# A minibinder for an RCK C-terminal domain

The target was an RCK C-terminal domain-containing protein from Propionispora.

Target sequence: MQPHIVQHDLKKGCLLQKLDHTGAFPIDVAEIPVCAESALAGQTLQQAWTKADLSLLPVAINRNNRFLFIAIHRERLHPSDTLIVIGQPSSIRELQRLATLPSQ

Starting binder: QRRLKRIIKKNRKAFKEAKGEESVVMAKIDFQKDLIELIVEIEIDDEEDKKKVVKAYMEFFGMDEEDAKINFKQLRKLAKQIKKEMKQ

The two are predicted to dock like this:
Amino acid sequence: MQPHIVQHDLKKGCLLQKLDHTGAFPIDVAEIPVCAESALAGQTLQQAWTKADLSLLPVAINRNNRFLFIAIHRERLHPSDTLIVIGQPSSIRELQRLATLPSQ
Amino acid sequence: QRRLKRIIKKNRKAFKEAKGEESVVMAKIDFQKDLIELIVEIEIDDEEDKKKVVKAYMEFFGMDEEDAKINFKQLRKLAKQIKKEMKQ
């Protein structure tokens, strides 16, 4: 039994639940931490999205317990940033891979 | 577009009522979800409708026109990918 899965993931759960109910298309909202050694750290969000050809929609960056959501395309990604994105599960998994793995 | 006007009007209220950063993030998600659902069902090809979306991004997200156009382009790319997969 998972008593609090809904409370903390309410945004994800509500959005996923809504989209899952329609069954029209699988879209998730995900929170993806940027690891210090990741290839993402040091790039602007726009640079990272372009290089990886991501079909994700960036919504906000959680940095130092504050949300950045104005002109975030120009924000340079920092270690320990958490990216808030909308997208398909496969694209989210690719971003998670990029955010975790060292530059190649 | 009548649905687009309704979406913008609904979300303008939601953004005005949002209190705190988390609520603003949720409002941004809801607005963009509404747009994705619209575009998956019908394309936004009319130049006046495109301008309305760009202006809504500028108003709701506090971004300039250049950034709003980039964000709209990313949203359309996602919506087109969804449409493509639905036909498979």
């Amino acid at each position: 039994m998972q008593p609090h899965i809904v409370q903390h993931d309410l945004k994800k759960g509500c959005l996923l639940q809504k989209l899952d109910h329609t069954g029209a298309f699988p879209i998730d909202v995900a929170e993806i931490p940027v690891c210090a050694e990741s290839a993402l750290a040091g790039q602007t969000l726009q640079q990272a999205w372009t290089k990886a050809d991501l079909s994700l929609l960036p919504v906000a960056i959680n940095r130092n317990n504050r949300f950045l959501f104005i002109a975030i395309h120009r924000e340079r990604l920092h270690p320990s940033d958490t990216l808030i994105v909308i997208g398909q599960p496969s694209s989210i998994r690719e971003l998670q891979r990029l955010a975790t793995l060292p530059s190649q | 577009q009548r649905r687009l006007k309704r979406i913008i009007k609904k979300n303008r209220k939601a953004f005005k009522e949002a209190k705190g950063e988390e609520s603003v993030v949720m409002a941004k998600i809801d607005f963009q979800k509404d747009l994705i659902e619209l575009i998956v069902e019908i394309e936004i090809d009319d130049e006046e409708d495109k301008k309305k979306v760009v202006k809504a991004y500028m108003e709701f997200f506090g971004m300039d026109e250049e950034d709003a156009k980039i964000n709209f382009k990313q949203l359309r790319k996602l919506a087109k990918q969804i449409k493509k997969e639905m036909k498979q």

All structures, and all verdicts on whether binding rose, fell or held, came from computation rather than measurement.

## Around the target's Phe67

Round 1 made two mutations in the binder's helix 2, E21L and I36W. Glu21 had formed a salt bridge with target Arg66, hydrogen-bonded to the backbone of Phe67 and rested against Phe69, while Ile36 only grazed the target. When the pair was modeled, the complex was greatly destabilized, so the starting design stayed as the parent. Leu21 kept only target Phe67, and Trp36 leaned on target Ile27. A greasy residue at a polar site, a bulky ring in the interface, or both may have been responsible.

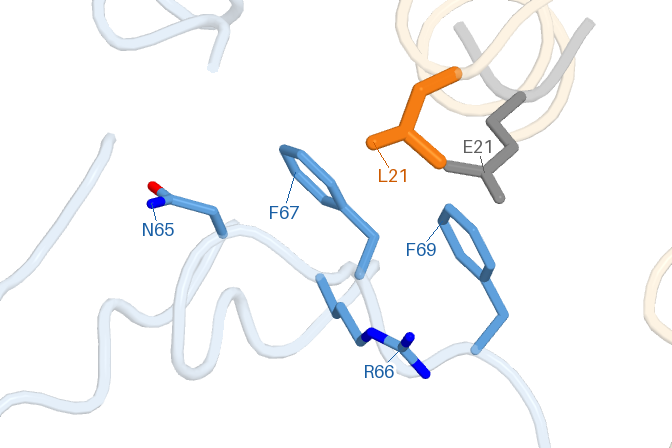
E21L near target Arg66, Phe67 and Phe69, with the old side chain gray, the new one orange and target residues blue. Throughout, dashed lines are the polar contacts of just the one model drawn; the discussion ignores those that don't recur across predictions.

Round 2 paired E21L with E22S, replacing a glutamate that had brushed target Phe67. Predicted affinity decreased relative to the parent, and the variant was dropped. Ser22 made no lasting contact, and binder Lys28 lost its hydrogen bond to the backbone of target Phe69. Suspicion fell on the leucine common to both rounds, though it was never tested alone.

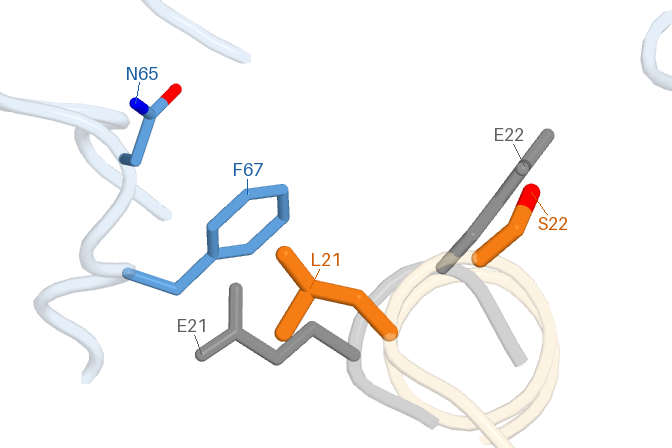
E21L and E22S near target Asn65 and Phe67, with the old binder laid onto the new pose.

Round 3 tried E21D along with E66D and I82V in helix 4. Binder Glu66 had hardly reached target Arg74, and Ile82 had sat against target Ile27 and Gln88. What these mutations did to predicted binding was leave it about as it was, and the parent stood. Val82 moved onto target Phe25 and Pro26, and Asp66 lost touch. Asp21 stayed on target Phe67 and Phe69 without the salt bridge, which suggested that the bridge was dispensable.

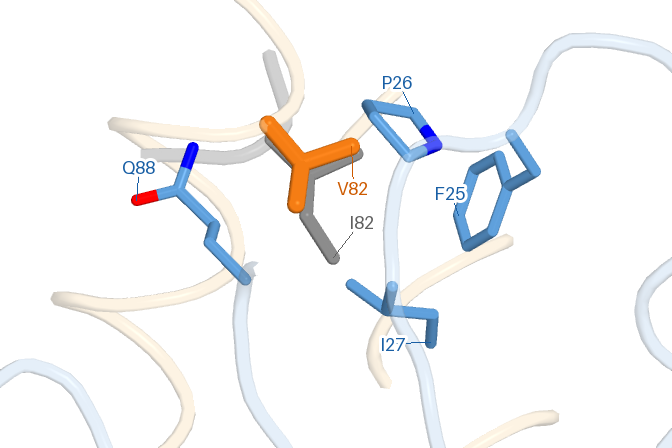
I82V beside target Phe25, Pro26, Ile27 and Gln88.

Round 4 combined E21F with L78D. Leu78, in helix 4, had covered target Leu57, Ile86 and Gly87. Modeled binding was sharply diminished, and the mutant was discarded. The binder shifted, with Phe21 reaching target Val6 and Asp78 hydrogen-bonding to target Ser55 and Gln88. A carboxylate was probably a poor cover for that hydrophobic patch, although the phenylalanine may have shared the blame.

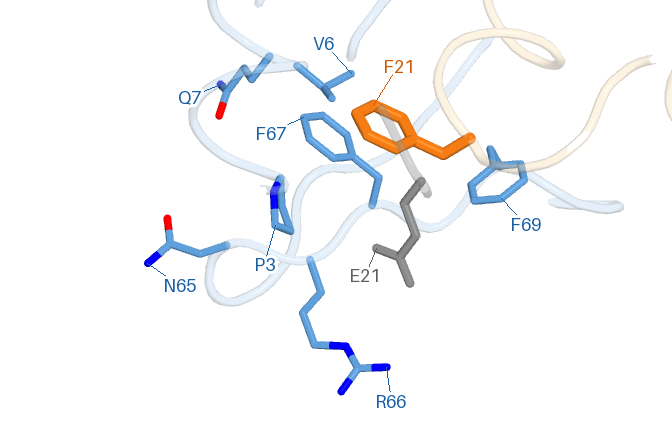
E21F near target Val6, Arg66, Phe67 and Phe69.

## The target's His73 and Phe25

Round 5 changed helix 4 with I70L and Q74Y. Ile70 had only skimmed target Gln46 and His73, and Gln74 had hydrogen-bonded to that histidine. When these were modeled, the complex was stabilized, and this design became the parent. Leu70 now settled against target Gln46 and His73, while Tyr74 lay against target Trp49, Pro58 and His73. Aromatic rings pack well with tryptophan and proline, so the extra buried surface plausibly outweighed the lost hydrogen bond. The credit belonged to the pair.

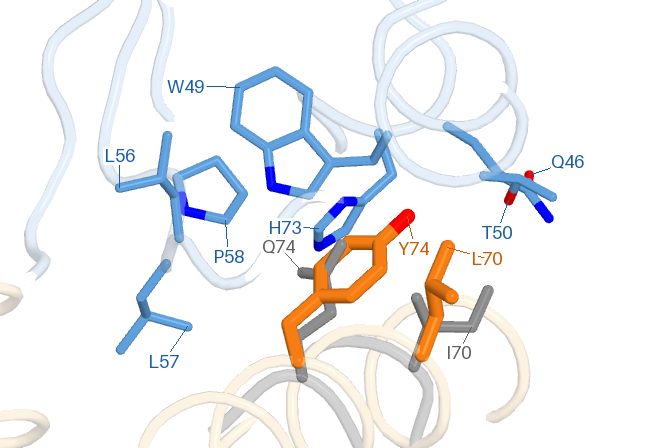
Q74Y and I70L among target Gln46, Trp49, Pro58 and His73.

Round 6 brought E37K and E85N. In the new parent, Glu37 had no stable contact, and Glu85 hydrogen-bonded to target Gln88. The variant roughly matched the parent in predicted affinity and was not adopted. Lys37 lay against target Phe25, and Asn85 kept the hydrogen bond, a job that apparently needed no charge.

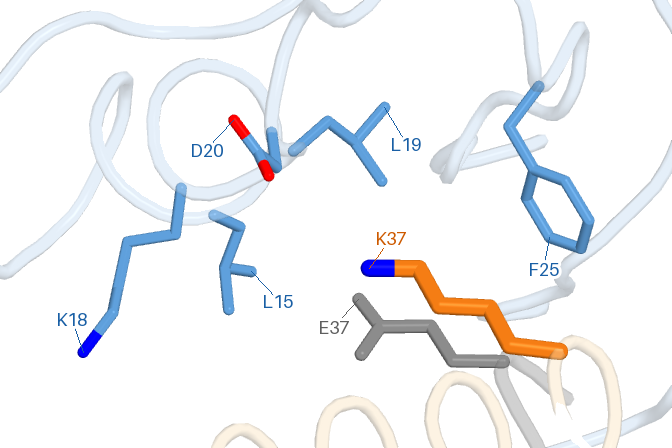
E37K near target Lys18, Leu19, Asp20 and Phe25.

Round 7 tested E37F, E66K and M86Q. Binder Glu37 was free of the target, Glu66 by now paired with target Arg74, and Met86 rested on target Phe25. Their predicted effect was to leave binding much as it was, so the parent remained. Phe37 and Gln86 made only glancing contact, and Lys66 made none that lasted. These positions seemed to contribute little.

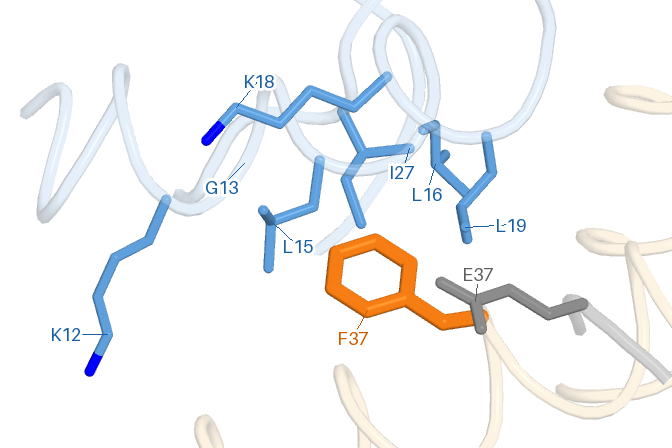
E37F near target Leu15, Leu19 and Ile27.

## The salt bridges and helix 4

Round 8 introduced E21K, D64Q and K77G. Each old residue had made a salt bridge: Glu21 with target Arg66, Asp64 with target Arg74, and Lys77 with target Asp53. Computed binding was preserved, and the parent was kept. All those bridges vanished, although Lys21 found the backbone of target Asn65. Ion pairs near water often earn little, because each partner is already well solvated, and that may have applied here.

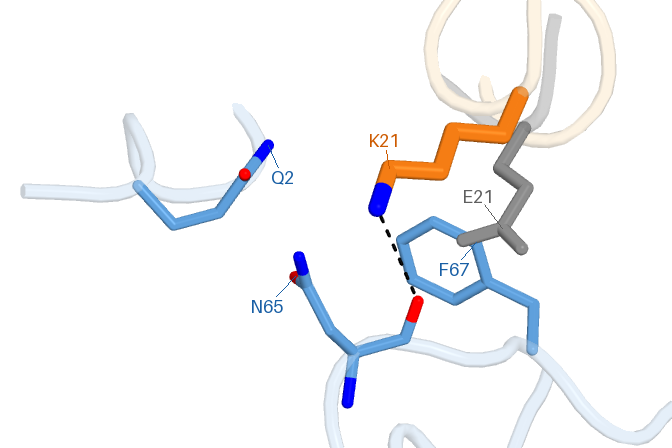
E21K near target Asn65 and Phe67, with the old binder laid onto the new pose.

Round 9 made K33S, D64K and D67Q. Binder Lys33 had just brushed target Leu15, while Asp64 and Asp67 both paired with target Arg74. When the trio was modeled, the complex was destabilized, and the mutations were set aside. The binder shifted, leaving Lys64 without a partner and Gln67 against target Ile27. Losing Asp64 had been tolerated before, so the likelier trouble was removing both acids or bringing a positive charge toward the arginine.

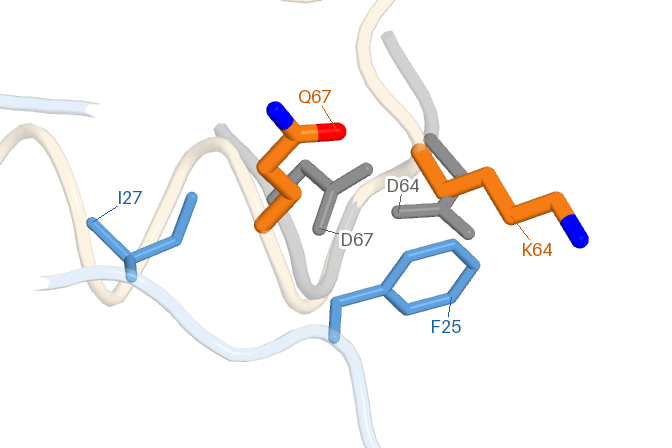
D67Q and D64K with target Phe25 and Ile27, the old binder laid onto the new pose.

Round 10 applied Y74H, L78H and E85Q. Tyr74 had spanned target Trp49, Pro58 and His73, Leu78 had covered target Leu57, Ile86 and Gly87, and Glu85 had bonded to target Gln88. Predicted affinity fell far below that of the parent, which stayed in place. His74 retained only target Trp49, and His78 slid to target Gly87 and Gln88, while Gln85 kept its bond. The polar imidazoles probably could not replace the lost hydrophobic packing, echoing the aspartate at 78.

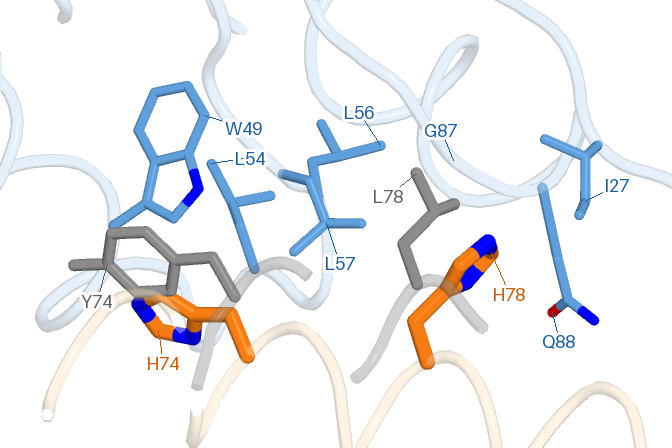
Y74H and L78H near target Trp49, Leu57, Gly87 and Gln88.

## The target's Leu15 helix and the wider interface

Round 11 took M26F, E37D and V40I, all in helix 2. Met26 had touched target Leu10, Glu37 had no regular partner, and Val40 had grazed target Phe25. These mutations were predicted to leave binding essentially as it was, and none was kept. Phe26 met target Leu15, Ile40 sat closer on target Phe25, and Asp37 hardly engaged. Trading one sizable hydrophobic residue for another seemed acceptable here.

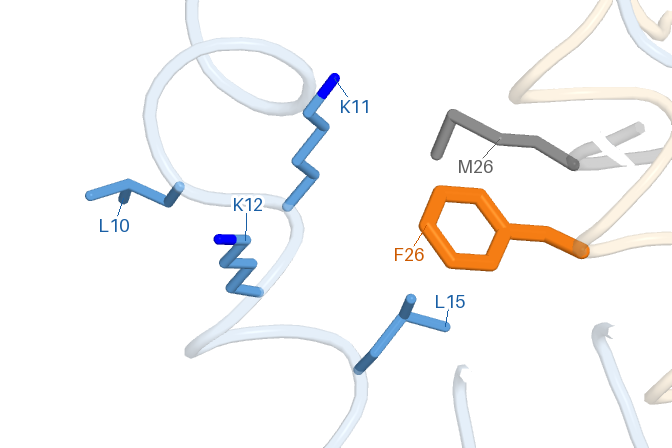
M26F near target Leu10 and Leu15.

Round 12 joined D30R, N71T and I82V. Binder Asp30 had stood clear of the target, Asn71 had hydrogen-bonded to target His73, and Ile82 had touched target Phe25, Ile27 and Gln88. The mutant showed enhanced binding in the prediction and became the parent. Thr71 kept the hydrogen bond, Val82 exchanged target Ile27 for Pro26, and Arg30 merely skimmed target Lys18 and Leu19. Elsewhere, binder Glu22 and Met26 closed on target Leu15, and Glu22 paired with target Lys18. Removing an acid at 30 may have helped helix 2 settle, but no mutation was isolated, and Val82 had earlier appeared in a neutral variant.

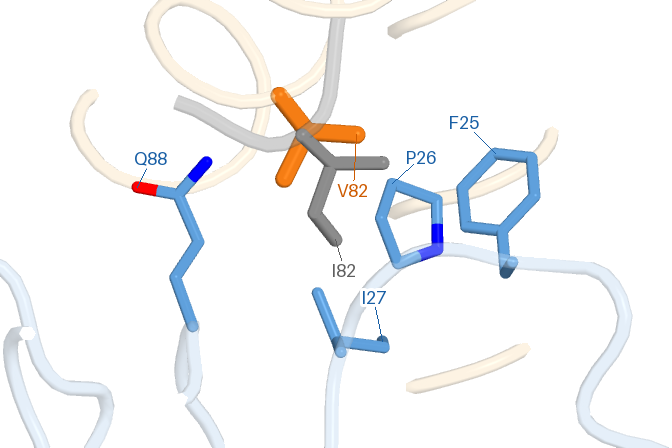
I82V with target Phe25, Pro26, Ile27 and Gln88.

Round 13 used E21N and E37K. Glu21 still engaged target Arg66, Phe67 and Phe69, and Glu37 now rested on target Phe25. When both were modeled, the complex was essentially unaffected, and the parent carried on. Asn21 held only target Phe67, and Lys37 stayed on target Phe25. As with aspartate and lysine, a polar residue at 21 appeared sufficient, whatever its charge.

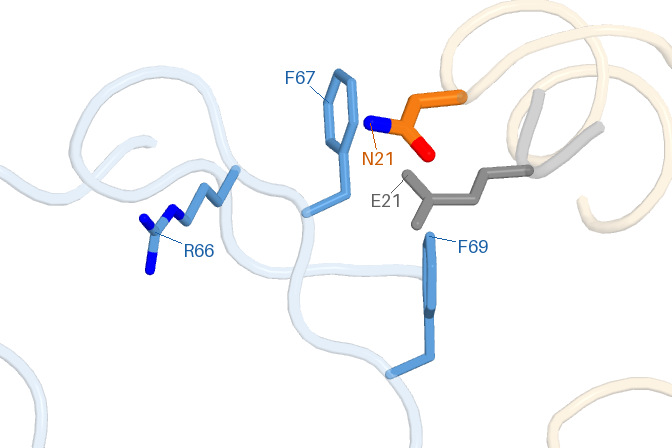
E21N beside target Arg66, Phe67 and Phe69.

Round 14 shortened side chains with M26V, M63A and L70A. Met26 had stretched across target Leu15, Lys18 and Leu19, Met63 had touched target Ile70, and binder Leu70 had met target Gln46 and His73. Computed affinity decreased relative to the parent, so the variant was left behind. Val26 reached only target Leu15, Ala70 only target His73, and Ala63 nothing consistently. The shorter residues probably buried too little surface.

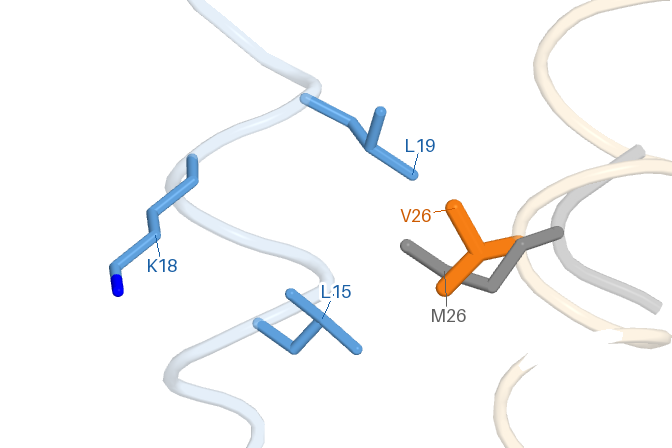
M26V facing target Leu15, Lys18 and Leu19.

Round 15 made M26G, L70E and E85D, replacing the same methionine and leucine along with the partner of target Gln88. What this did to predicted binding was weaken it, and the parent was retained. Gly26 scarcely met target Leu15, and binder Glu22 lost its salt bridge to target Lys18. Glu70 gained a hydrogen bond to target Gln46, and Asp85 kept its own. Lost hydrophobic bulk was again a likely cause, perhaps compounded by glycine loosening the helix.

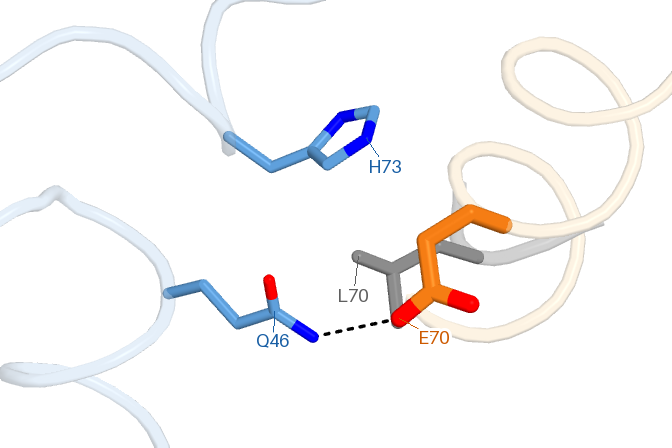
L70E beside target Gln46 and His73.

Round 16 paired V24L with E37K. Val24 had rested on target Phe69, and Glu37 on target Phe25. Modeled binding was preserved, and the parent did not change. Leu24 lost steady contact while Lys37 stayed on target Phe25. Binder Lys28 picked up packing with target Phe69, which may have compensated.

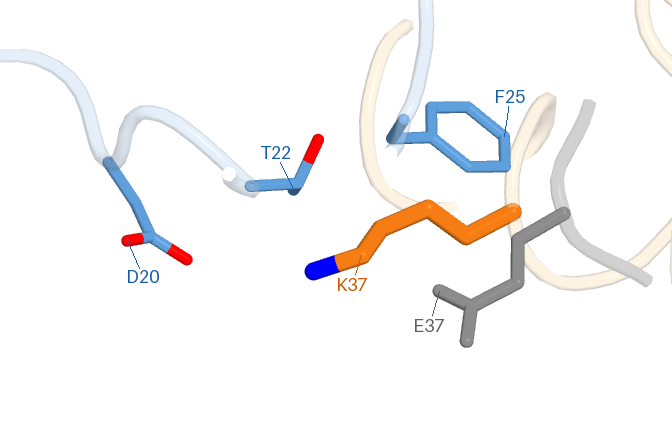
E37K near target Asp20, Thr22 and Phe25.

## What the target wants

The best design came from round 12 and carried D30R, I70L, N71T, Q74Y and I82V. It was predicted, with a confidently modeled interface, to bind far better than the start.

Final binder: QRRLKRIIKKNRKAFKEAKGEESVVMAKIRFQKDLIELIVEIEIDDEEDKKKVVKAYMEFFGMDEEDAKLTFKYLRKLAKQVKKEMKQ

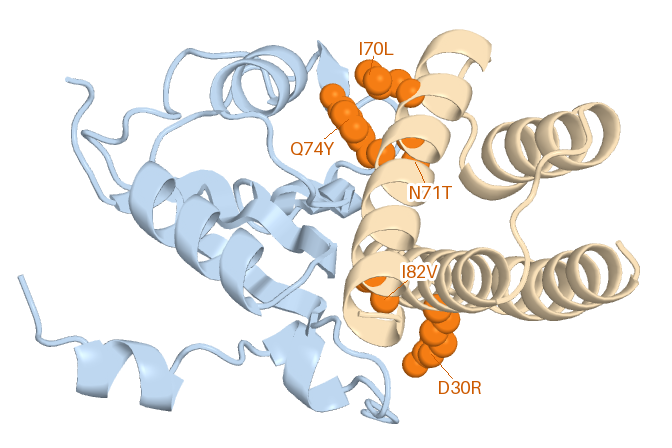
The final complex, with the target pale blue, the binder pale orange and side chains that differ from the start as orange spheres.

The predictions favored hydrophobic coverage by both helices, although mutations always came in groups, so each assignment remained an inference. On helix 4, they favored leucine at 70 against target Gln46 and His73, tyrosine at 74 across target Trp49 and Pro58, and leucine at 78 over target Ile86 and Gly87. On helix 2, they favored a large hydrophobic residue at 26, facing target Leu15. Binder Val25, Lys28, Ile29 and Leu75 lined the target's strands but were never varied.

Polar positions were more forgiving. Position 21 accepted several polar residues, asparagine or threonine at 71 bonded to target His73, and various acids and amides at 85 reached target Gln88. Position 37 took varied chemistry with little predicted effect.

The predictions argued against polar or charged residues at 78, histidine at 74, small residues at 26, and alanine or glutamate at 70. More tentatively, they disfavored hydrophobic residues at 21, tryptophan at 36, and removing the acids at 64 and 67 together from beside target Arg74.